A nanobody against the prophage damage-inducible protein

A lone tyrosine, the only one in the target sequence, sits just past the end of a helix. It borders a largely nonpolar surface made of helix and strand, with charged loops around it. The target is a prophage damage-inducible protein, possibly one domain of it, and the binder is a nanobody. Every structure and binding effect described here is computed rather than measured.

Target: MKVELTIDRTKKLPDGAVPALEKELLKRLNNQYENCSLIIRRAGSDGLSVFGGDKDDKKQIEKDPSGNLGKR

Starting nanobody: QVQLVETGGGLVQAGGSLRLSCVASGGSSIILEMGWFRQAPGKERDFVAGITVPVGFTYYQDSVKGRFTISRDNAKNTVYLQMNSLKPEDTAVYYCKAQLISLRPRPTLYDVWGRGTLVTVSS

Here is the predicted structure of the unmutated complex.
Amino acid sequence: MKVELTIDRTKKLPDGAVPALEKELLKRLNNQYENCSLIIRRAGSDGLSVFGGDKDDKKQIEKDPSGNLGKR
Amino acid sequence: QVQLVETGGGLVQAGGSLRLSCVASGGSSIILEMGWFRQAPGKERDFVAGITVPVGFTYYQDSVKGRFTISRDNAKNTVYLQMNSLKPEDTAVYYCKAQLISLRPRPTLYDVWGRGTLVTVSS
């Protein structure tokens, strides 16, 4: 199973935020699923995609109408 | 499924203080962020304050900076909003919001909102 988390480029993140999230998320994924890999990248919107399980079953992040929480 | 429950709203005189709490409960979800929004009558819901969960980075709307403080209890999936020097324009329903990843039945990114708690600041 491969998981990709995208974080909106407009969100400001301090140094260390992505590595810390990656460590915790991968730990939790491996506790629930065998042979998980995780990629976190910056992109045009928040999102999460799953590969190597059921195909085409990814969920879209809901639009964030709030200003700063959605943008950071 | 994760649920968010706000407490601590009420009536307070201008210049007073309130502390709001938001408890996230349920599921095997990973919380990425939590924050507070507010909606005054006839207005859109506005961002107030937010905190990133693993790192604890905080950020605020300019109008509340220096008066409001968001904090997190690391052990309890709880965030707080300490509101000091309250003004009548702070009167609103305050909503807690979280962005999270649900792990089952498959990894999914969600936003969740609380039901809100009313804060009324009288002059």

Numbering runs sequentially along each chain, not by an antibody scheme. At the start, the binder's CDR3 loop reaches from that tyrosine, target Y33, across the strands, while CDR1 and CDR2 meet the helix. Each trial changes the binder and is compared with the working design, the best so far.

Can we order L109→F without worrying about losing binding? Prediction: no, binding likely drops sharply. The CDR3 leucine rests against target D46, G47 and L48, and with phenylalanine no reliable complex emerges. A rigid ring may be too bulky to lie there. Leucine stays.

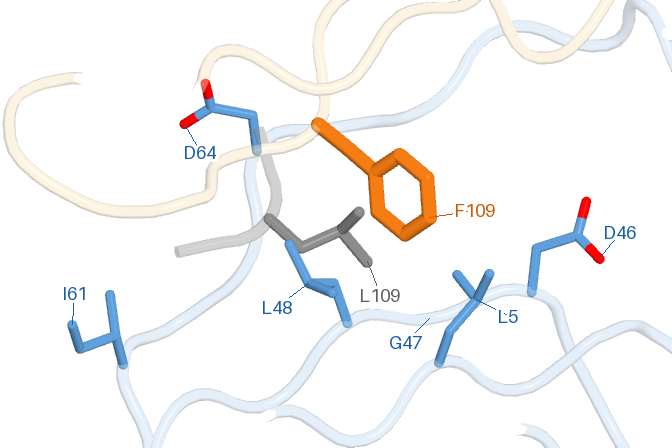
L109→F near target D46, G47 and L48, with the old side chain gray, the new one orange and target residues blue. Only one of the repeated predictions is pictured each time, with dashes for its possible hydrogen bonds; a bond that most other predictions lack is treated as absent in the text.

Does L103→Y compromise recognition of the target? Prediction: yes, recognition suffers. This CDR3 leucine touches target R28, L29 and Q32. Tyrosine keeps Q32 and the backbone hydrogen bond to target Y33 but loses the other side-chain contacts, and binder P105 loses its own bond to Y33. The ring seems to fit the helix end less well, so we keep leucine.

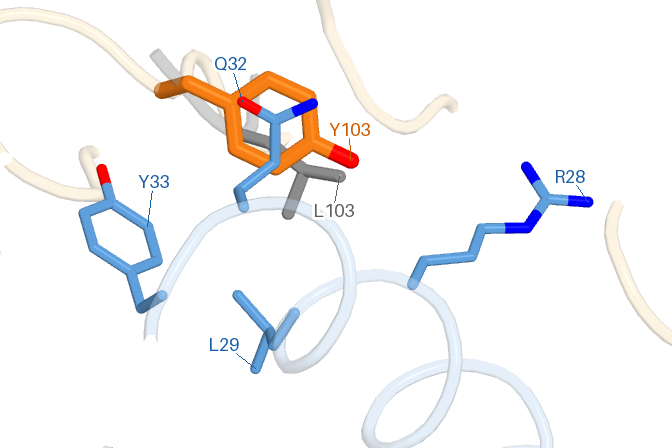
L103→Y beside target R28, L29, Q32 and Y33.

Does L109→A leave binding intact? Prediction: no, it impairs binding severely. Alanine removes most of the side chain that covered target G47 and L48, and the binder cannot be placed with confidence. With both a larger and a smaller residue faring badly, a close size requirement seems likely. The change is dropped.

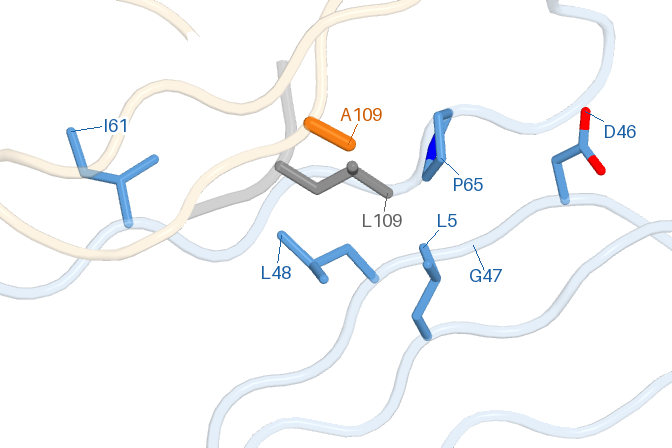
L109→A with target L5, D46, G47 and L48.

Does E33→Q make the binder stick better? Prediction: no, it makes binding worse. The CDR1 glutamate lies against target L69. Glutamine, similar in size but neutral, gives that up and only grazes target K11 as the binder repositions. Removing the charge is evidently not enough to help in this setting, and glutamate stays.

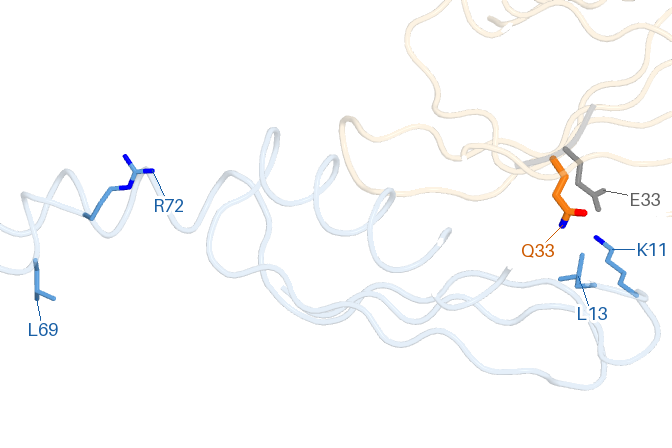
E33→Q with target K11, L13, L69 and R72.

Is P54→A safe to order? Prediction: yes, binding should hold steady. In CDR2, proline touches A20 and L21 of the target helix, while alanine keeps only L21 in a shifted arrangement. The ring appears dispensable here, but with nothing gained the working design keeps it.

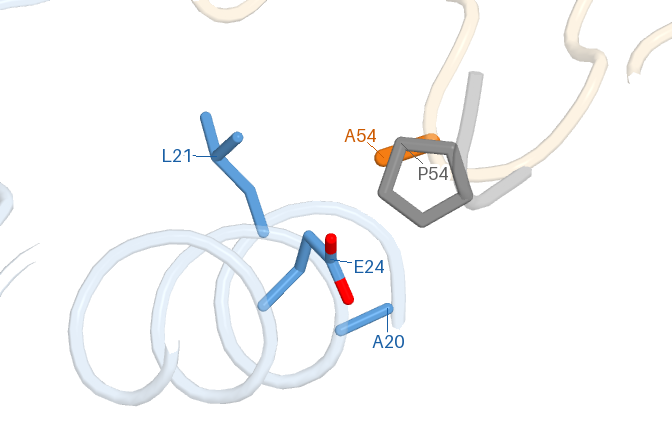
P54→A against target A20, L21 and E24.

Does P107→V compromise recognition? Prediction: yes, it weakens recognition. This CDR3 proline nestles among target M1, L29, Y33 and V50, and valine yields no dependable placement. Since valine is also nonpolar, proline's compact ring or its restraint on the backbone probably matters. We retain proline.

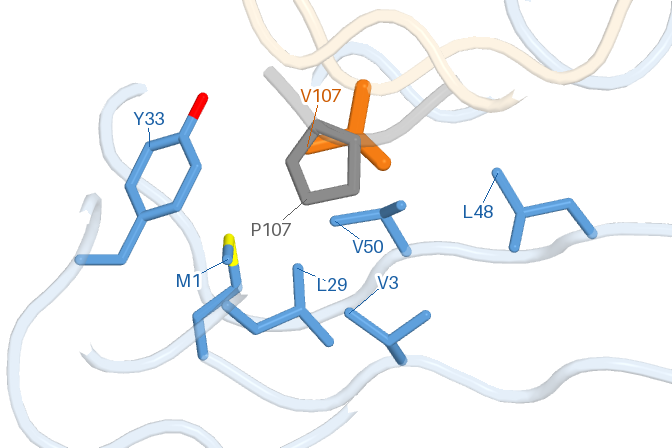
P107→V among target M1, L29, Y33 and V50.

Does E33→L + L109→P leave binding intact? Prediction: no, it impairs binding greatly. The binder's contacts with target L69 and with D46 through L48 give way to an uncertain complex. Proline removes a backbone NH and much of leucine's reach, and position 109 has already looked sensitive, but the pair's effects cannot be separated. Neither is kept.

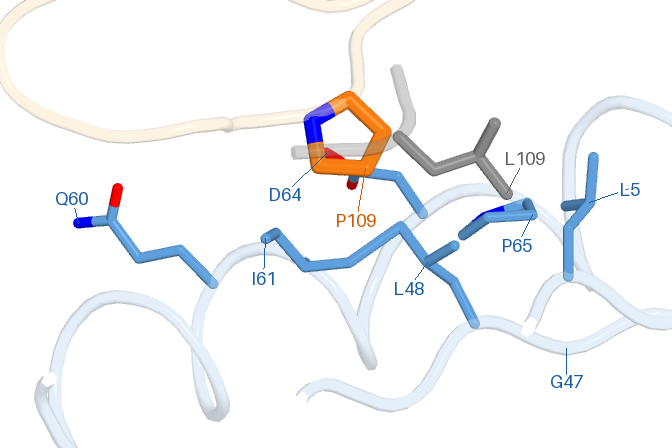
L109→P, one change of the pair, near target L5, G47 and L48.

What about S28→P + P107→A: does the binder stick better? Prediction: no, binding becomes far worse. The CDR1 serine only brushes target R28, whereas binder P107 occupies the nonpolar patch beside target Y33. No trustworthy arrangement survives. Losing that proline is a plausible cause, though a new one in CDR1 could also hurt. Both are discarded.

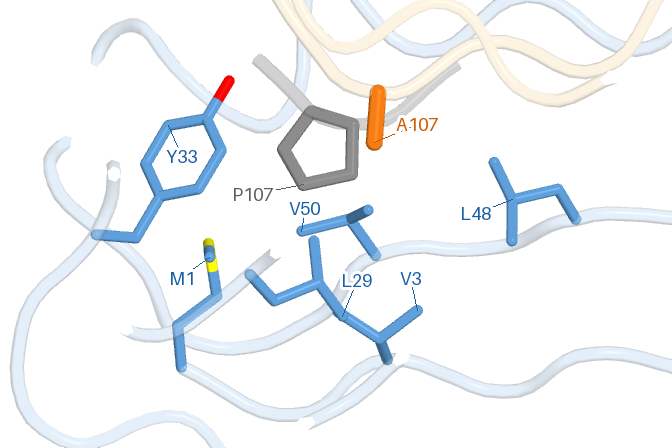
P107→A, one change of the pair, with target M1, L29, Y33 and V50.

Can we order T52→Y without fear of losing binding? Prediction: yes, binding should improve. The CDR2 threonine has no lasting contact. Tyrosine reaches target I7, K11, L13 and L21 and hydrogen bonds to K11, apparently filling unused nonpolar space while offering a polar tip. The binder resettles, bringing its L32 against target L25 but also its E33 near the like charge of target D46. Y52 joins the working design.

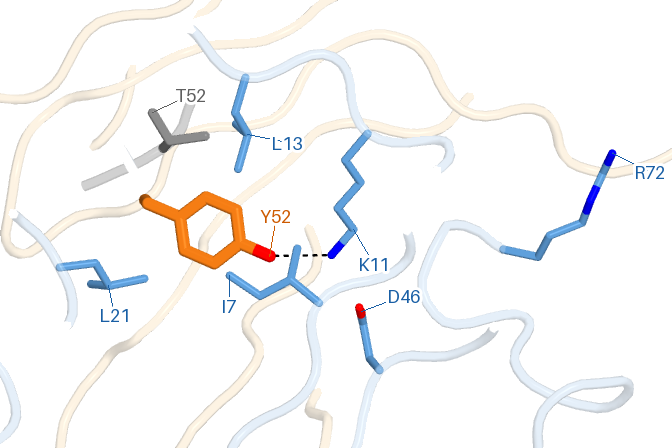
T52→Y with target I7, K11, L13 and L21.

Does L32→I + V55→G compromise recognition? Prediction: yes, recognition is compromised. In CDR1, leucine spans target L5, L21 and L25, while isoleucine reaches only L21. In CDR2, glycine gives up valine's contact with target A20 and L21. The binder moves, and its Y52 loses the bond to target K11. Thinner nonpolar coverage from either change could explain the result, and we keep neither.

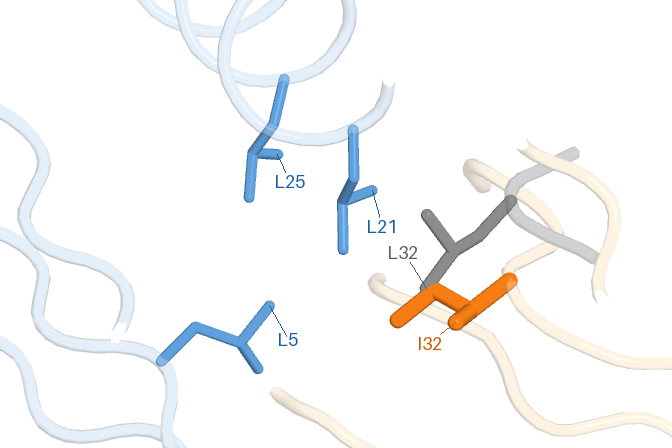
L32→I, one change of the pair, facing target L5, L21 and L25.

Does L109→I leave binding intact? Prediction: no, it impairs binding. Isoleucine still touches target G47 and L48 but misses L5, which leucine now reaches. As the binder shifts, the bond from its Y52 to target K11 also goes. The volume is unchanged, so the position of the branch seems to count too. Leucine remains.

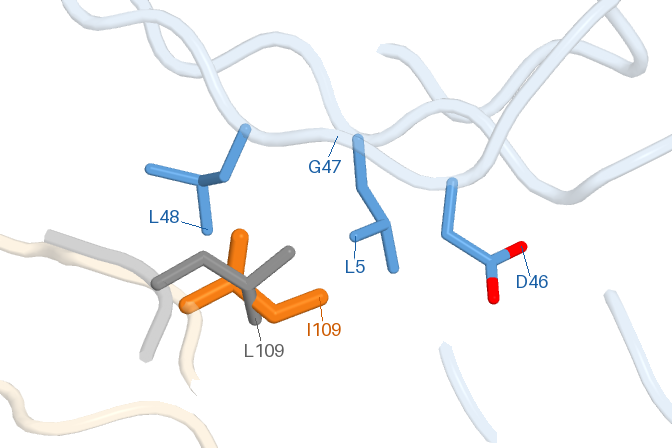
L109→I beside target L5, G47 and L48.

Would P107→S make the binder hold the target better? Prediction: no, binding gets worse. Of proline's target partners, M1, L29, Y33 and V50, serine keeps only V50. The binder slides into some new helix contacts, but its I101 leaves target L48. A small polar residue seems a poor substitute for the ring, which stays.

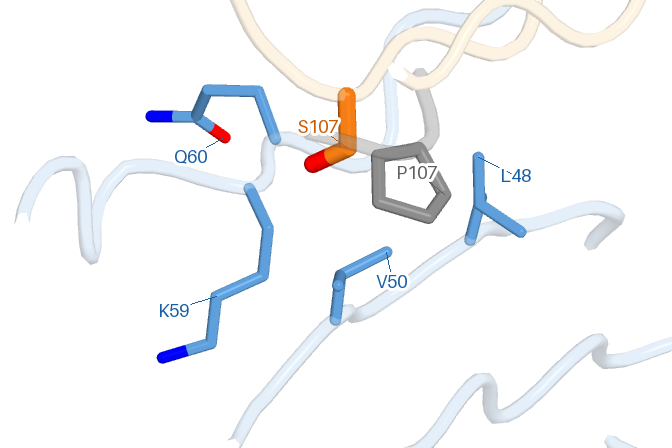
P107→S, with the old binder laid onto the new pose, near target L48, V50, K59 and Q60.

Could we order P105→L + D111→S without losing binding? Prediction: yes, binding should improve. Both lie in CDR3. L105 only skims target Y33, and the backbone hydrogen bond to that tyrosine passes from binder P105 to R104, which releases target Q32. Binder L103 now leans on Y33 too. Position 111 makes no steady contact either way. A relaxed loop or the removal of a negative charge might help, but neither change is isolated. Both enter the working design.

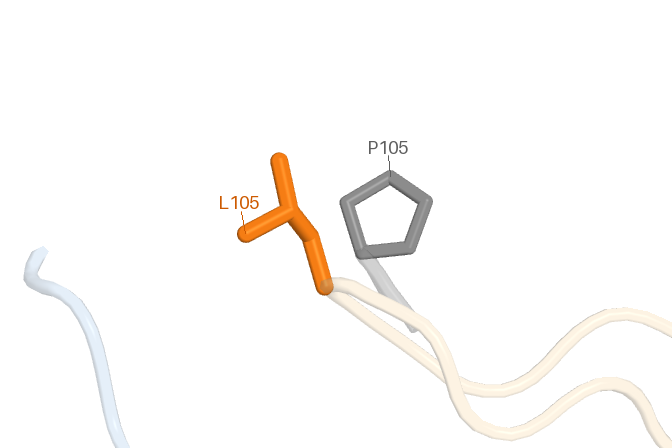
P105→L, with the old binder laid onto the new pose and no target residue close enough to draw.

Does R104→K compromise recognition of the target? Prediction: no, recognition is essentially unaffected. This CDR3 residue bonds to target Y33 through its backbone, which lysine does equally well while preserving the positive charge. That probably explains the tie, and arginine stays.

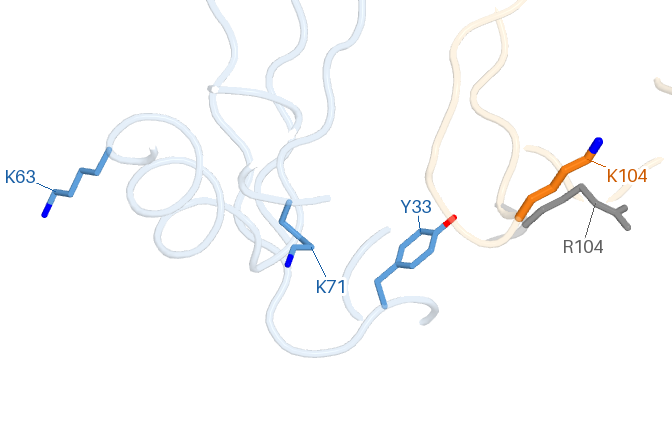
R104→K with target Y33, K63 and K71.

Does E33→T leave binding intact? Prediction: yes, and it improves it. By now the CDR1 glutamate forms a salt bridge with target K11 but also sits near the acidic target D46. Threonine makes no steady contact, and the repositioned binder gains a salt bridge from its K97 to target D64. Relief of repulsion may outweigh the lost pairing. Glutamine's poorer result came before Y52 was present, so context or side-chain length may decide the matter. T33 is carried forward.

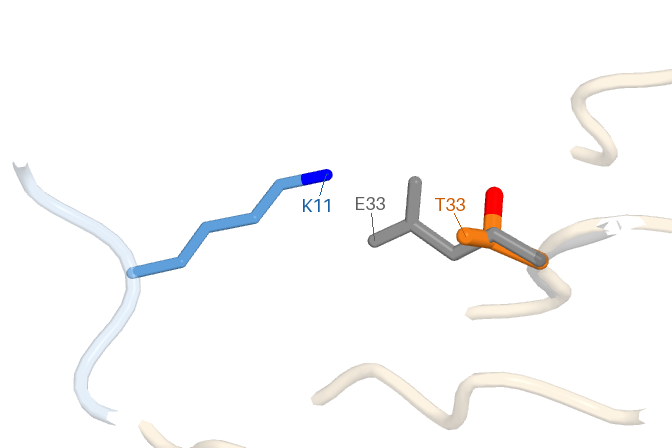
E33→T, with the old binder laid onto the new pose, near target K11.

Does F57→N + R106→Y make the binder stick better? Prediction: no, it makes binding much worse. The CDR2 phenylalanine covers target P14, A17 and A20, whereas asparagine scarcely meets that region. In CDR3, tyrosine keeps target V50 and trades D57 for M1 and K59. The salt bridge from binder D62 to target K12 also disappears. Losing aromatic cover or a positive charge near acidic residues could each be costly. Neither change is kept.

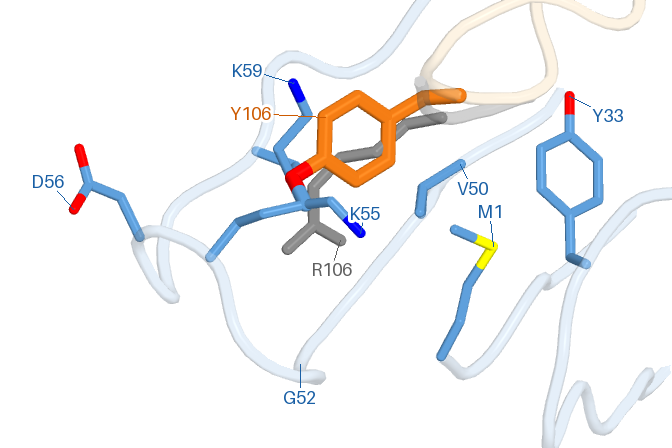
R106→Y, one change of the pair, near target M1, V50 and K59.

Can we safely order Y52→L + F57→V? Prediction: no, binding likely drops. Both CDR2 rings become smaller aliphatic groups. Leucine retains only target L21, with no hydrogen bond to K11, and valine retains only target P14. The binder shifts and again loses its salt bridge to target K12. Nonpolar character without reach seems insufficient, though we cannot divide the blame. Both rings stay.

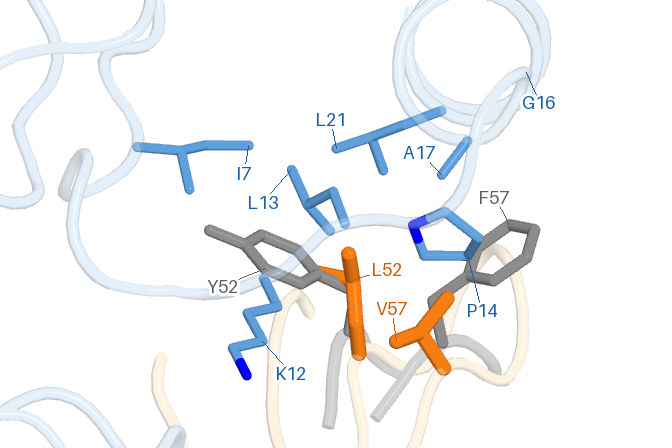
Y52→L + F57→V with target I7, L13, P14, A17 and L21.

Does Y52→N compromise recognition? Prediction: yes, severely. Asparagine can form hydrogen bonds, but it is too short and polar to replace a ring lying among target I7, L13 and L21, and no convincing complex forms. This single change supports the inference that tyrosine's bulk matters, so tyrosine remains.

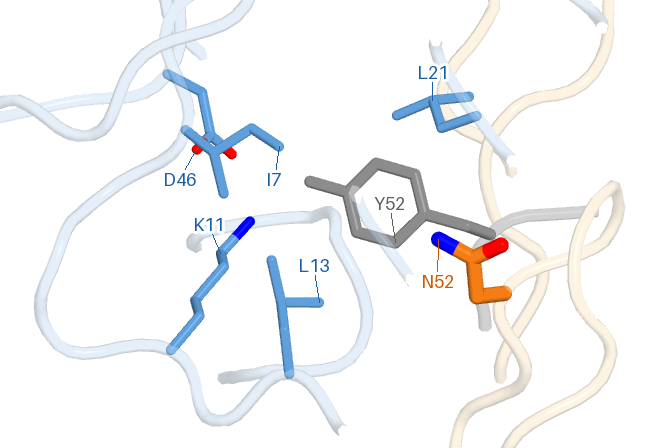
Y52→N with target I7, K11, L13 and L21.

Does I101→L leave binding intact? Prediction: yes, essentially untouched. The CDR3 isoleucine contacts target L25 and L48, and leucine keeps only L48. This spot appears to tolerate either branching pattern, unlike binder position 109. The working design keeps isoleucine.

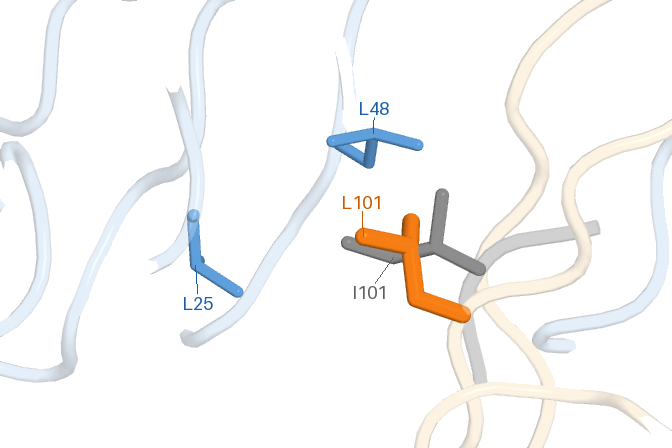
I101→L with target L25 and L48.

The best design overall carries E33→T + T52→Y + P105→L + D111→S. It is predicted to bind far better than the starting nanobody, and its interface is modelled with confidence.

Final nanobody: QVQLVETGGGLVQAGGSLRLSCVASGGSSIILTMGWFRQAPGKERDFVAGIYVPVGFTYYQDSVKGRFTISRDNAKNTVYLQMNSLKPEDTAVYYCKAQLISLRLRPTLYSVWGRGTLVTVSS

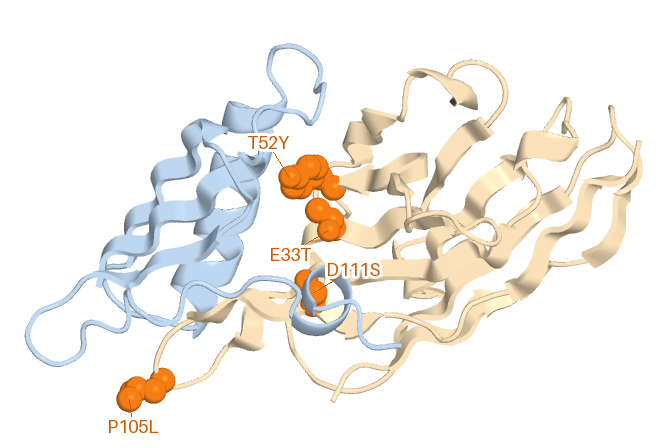
The whole final complex, with the target pale blue, the binder pale orange and side chains that differ from the start as orange spheres.

So what does this target want? The predictions favor well-fitted nonpolar side chains, edged by polar contacts. In the binder, they favor tyrosine at 52 to cover target I7, L13 and L21 and bond to K11, leucine at 109 against target G47 and L48, and proline at 107 among target M1, Y33 and V50. Leucine is preferred to tyrosine at binder 103, with a backbone hydrogen bond to target Y33 nearby. Binder L32, V55, F57 and R106 look worth keeping, although they were changed only in pairs, and L105 and S111 are likewise supported only together.

Binder positions 54, 101 and 104 tolerate the modest substitutions tried. With Y52 present, the predictions favor short, neutral threonine at binder 33 over an acid near target D46. They argue against shrinking the ring at 52, replacing the proline at 107, or altering the size or branching of the leucine at 109.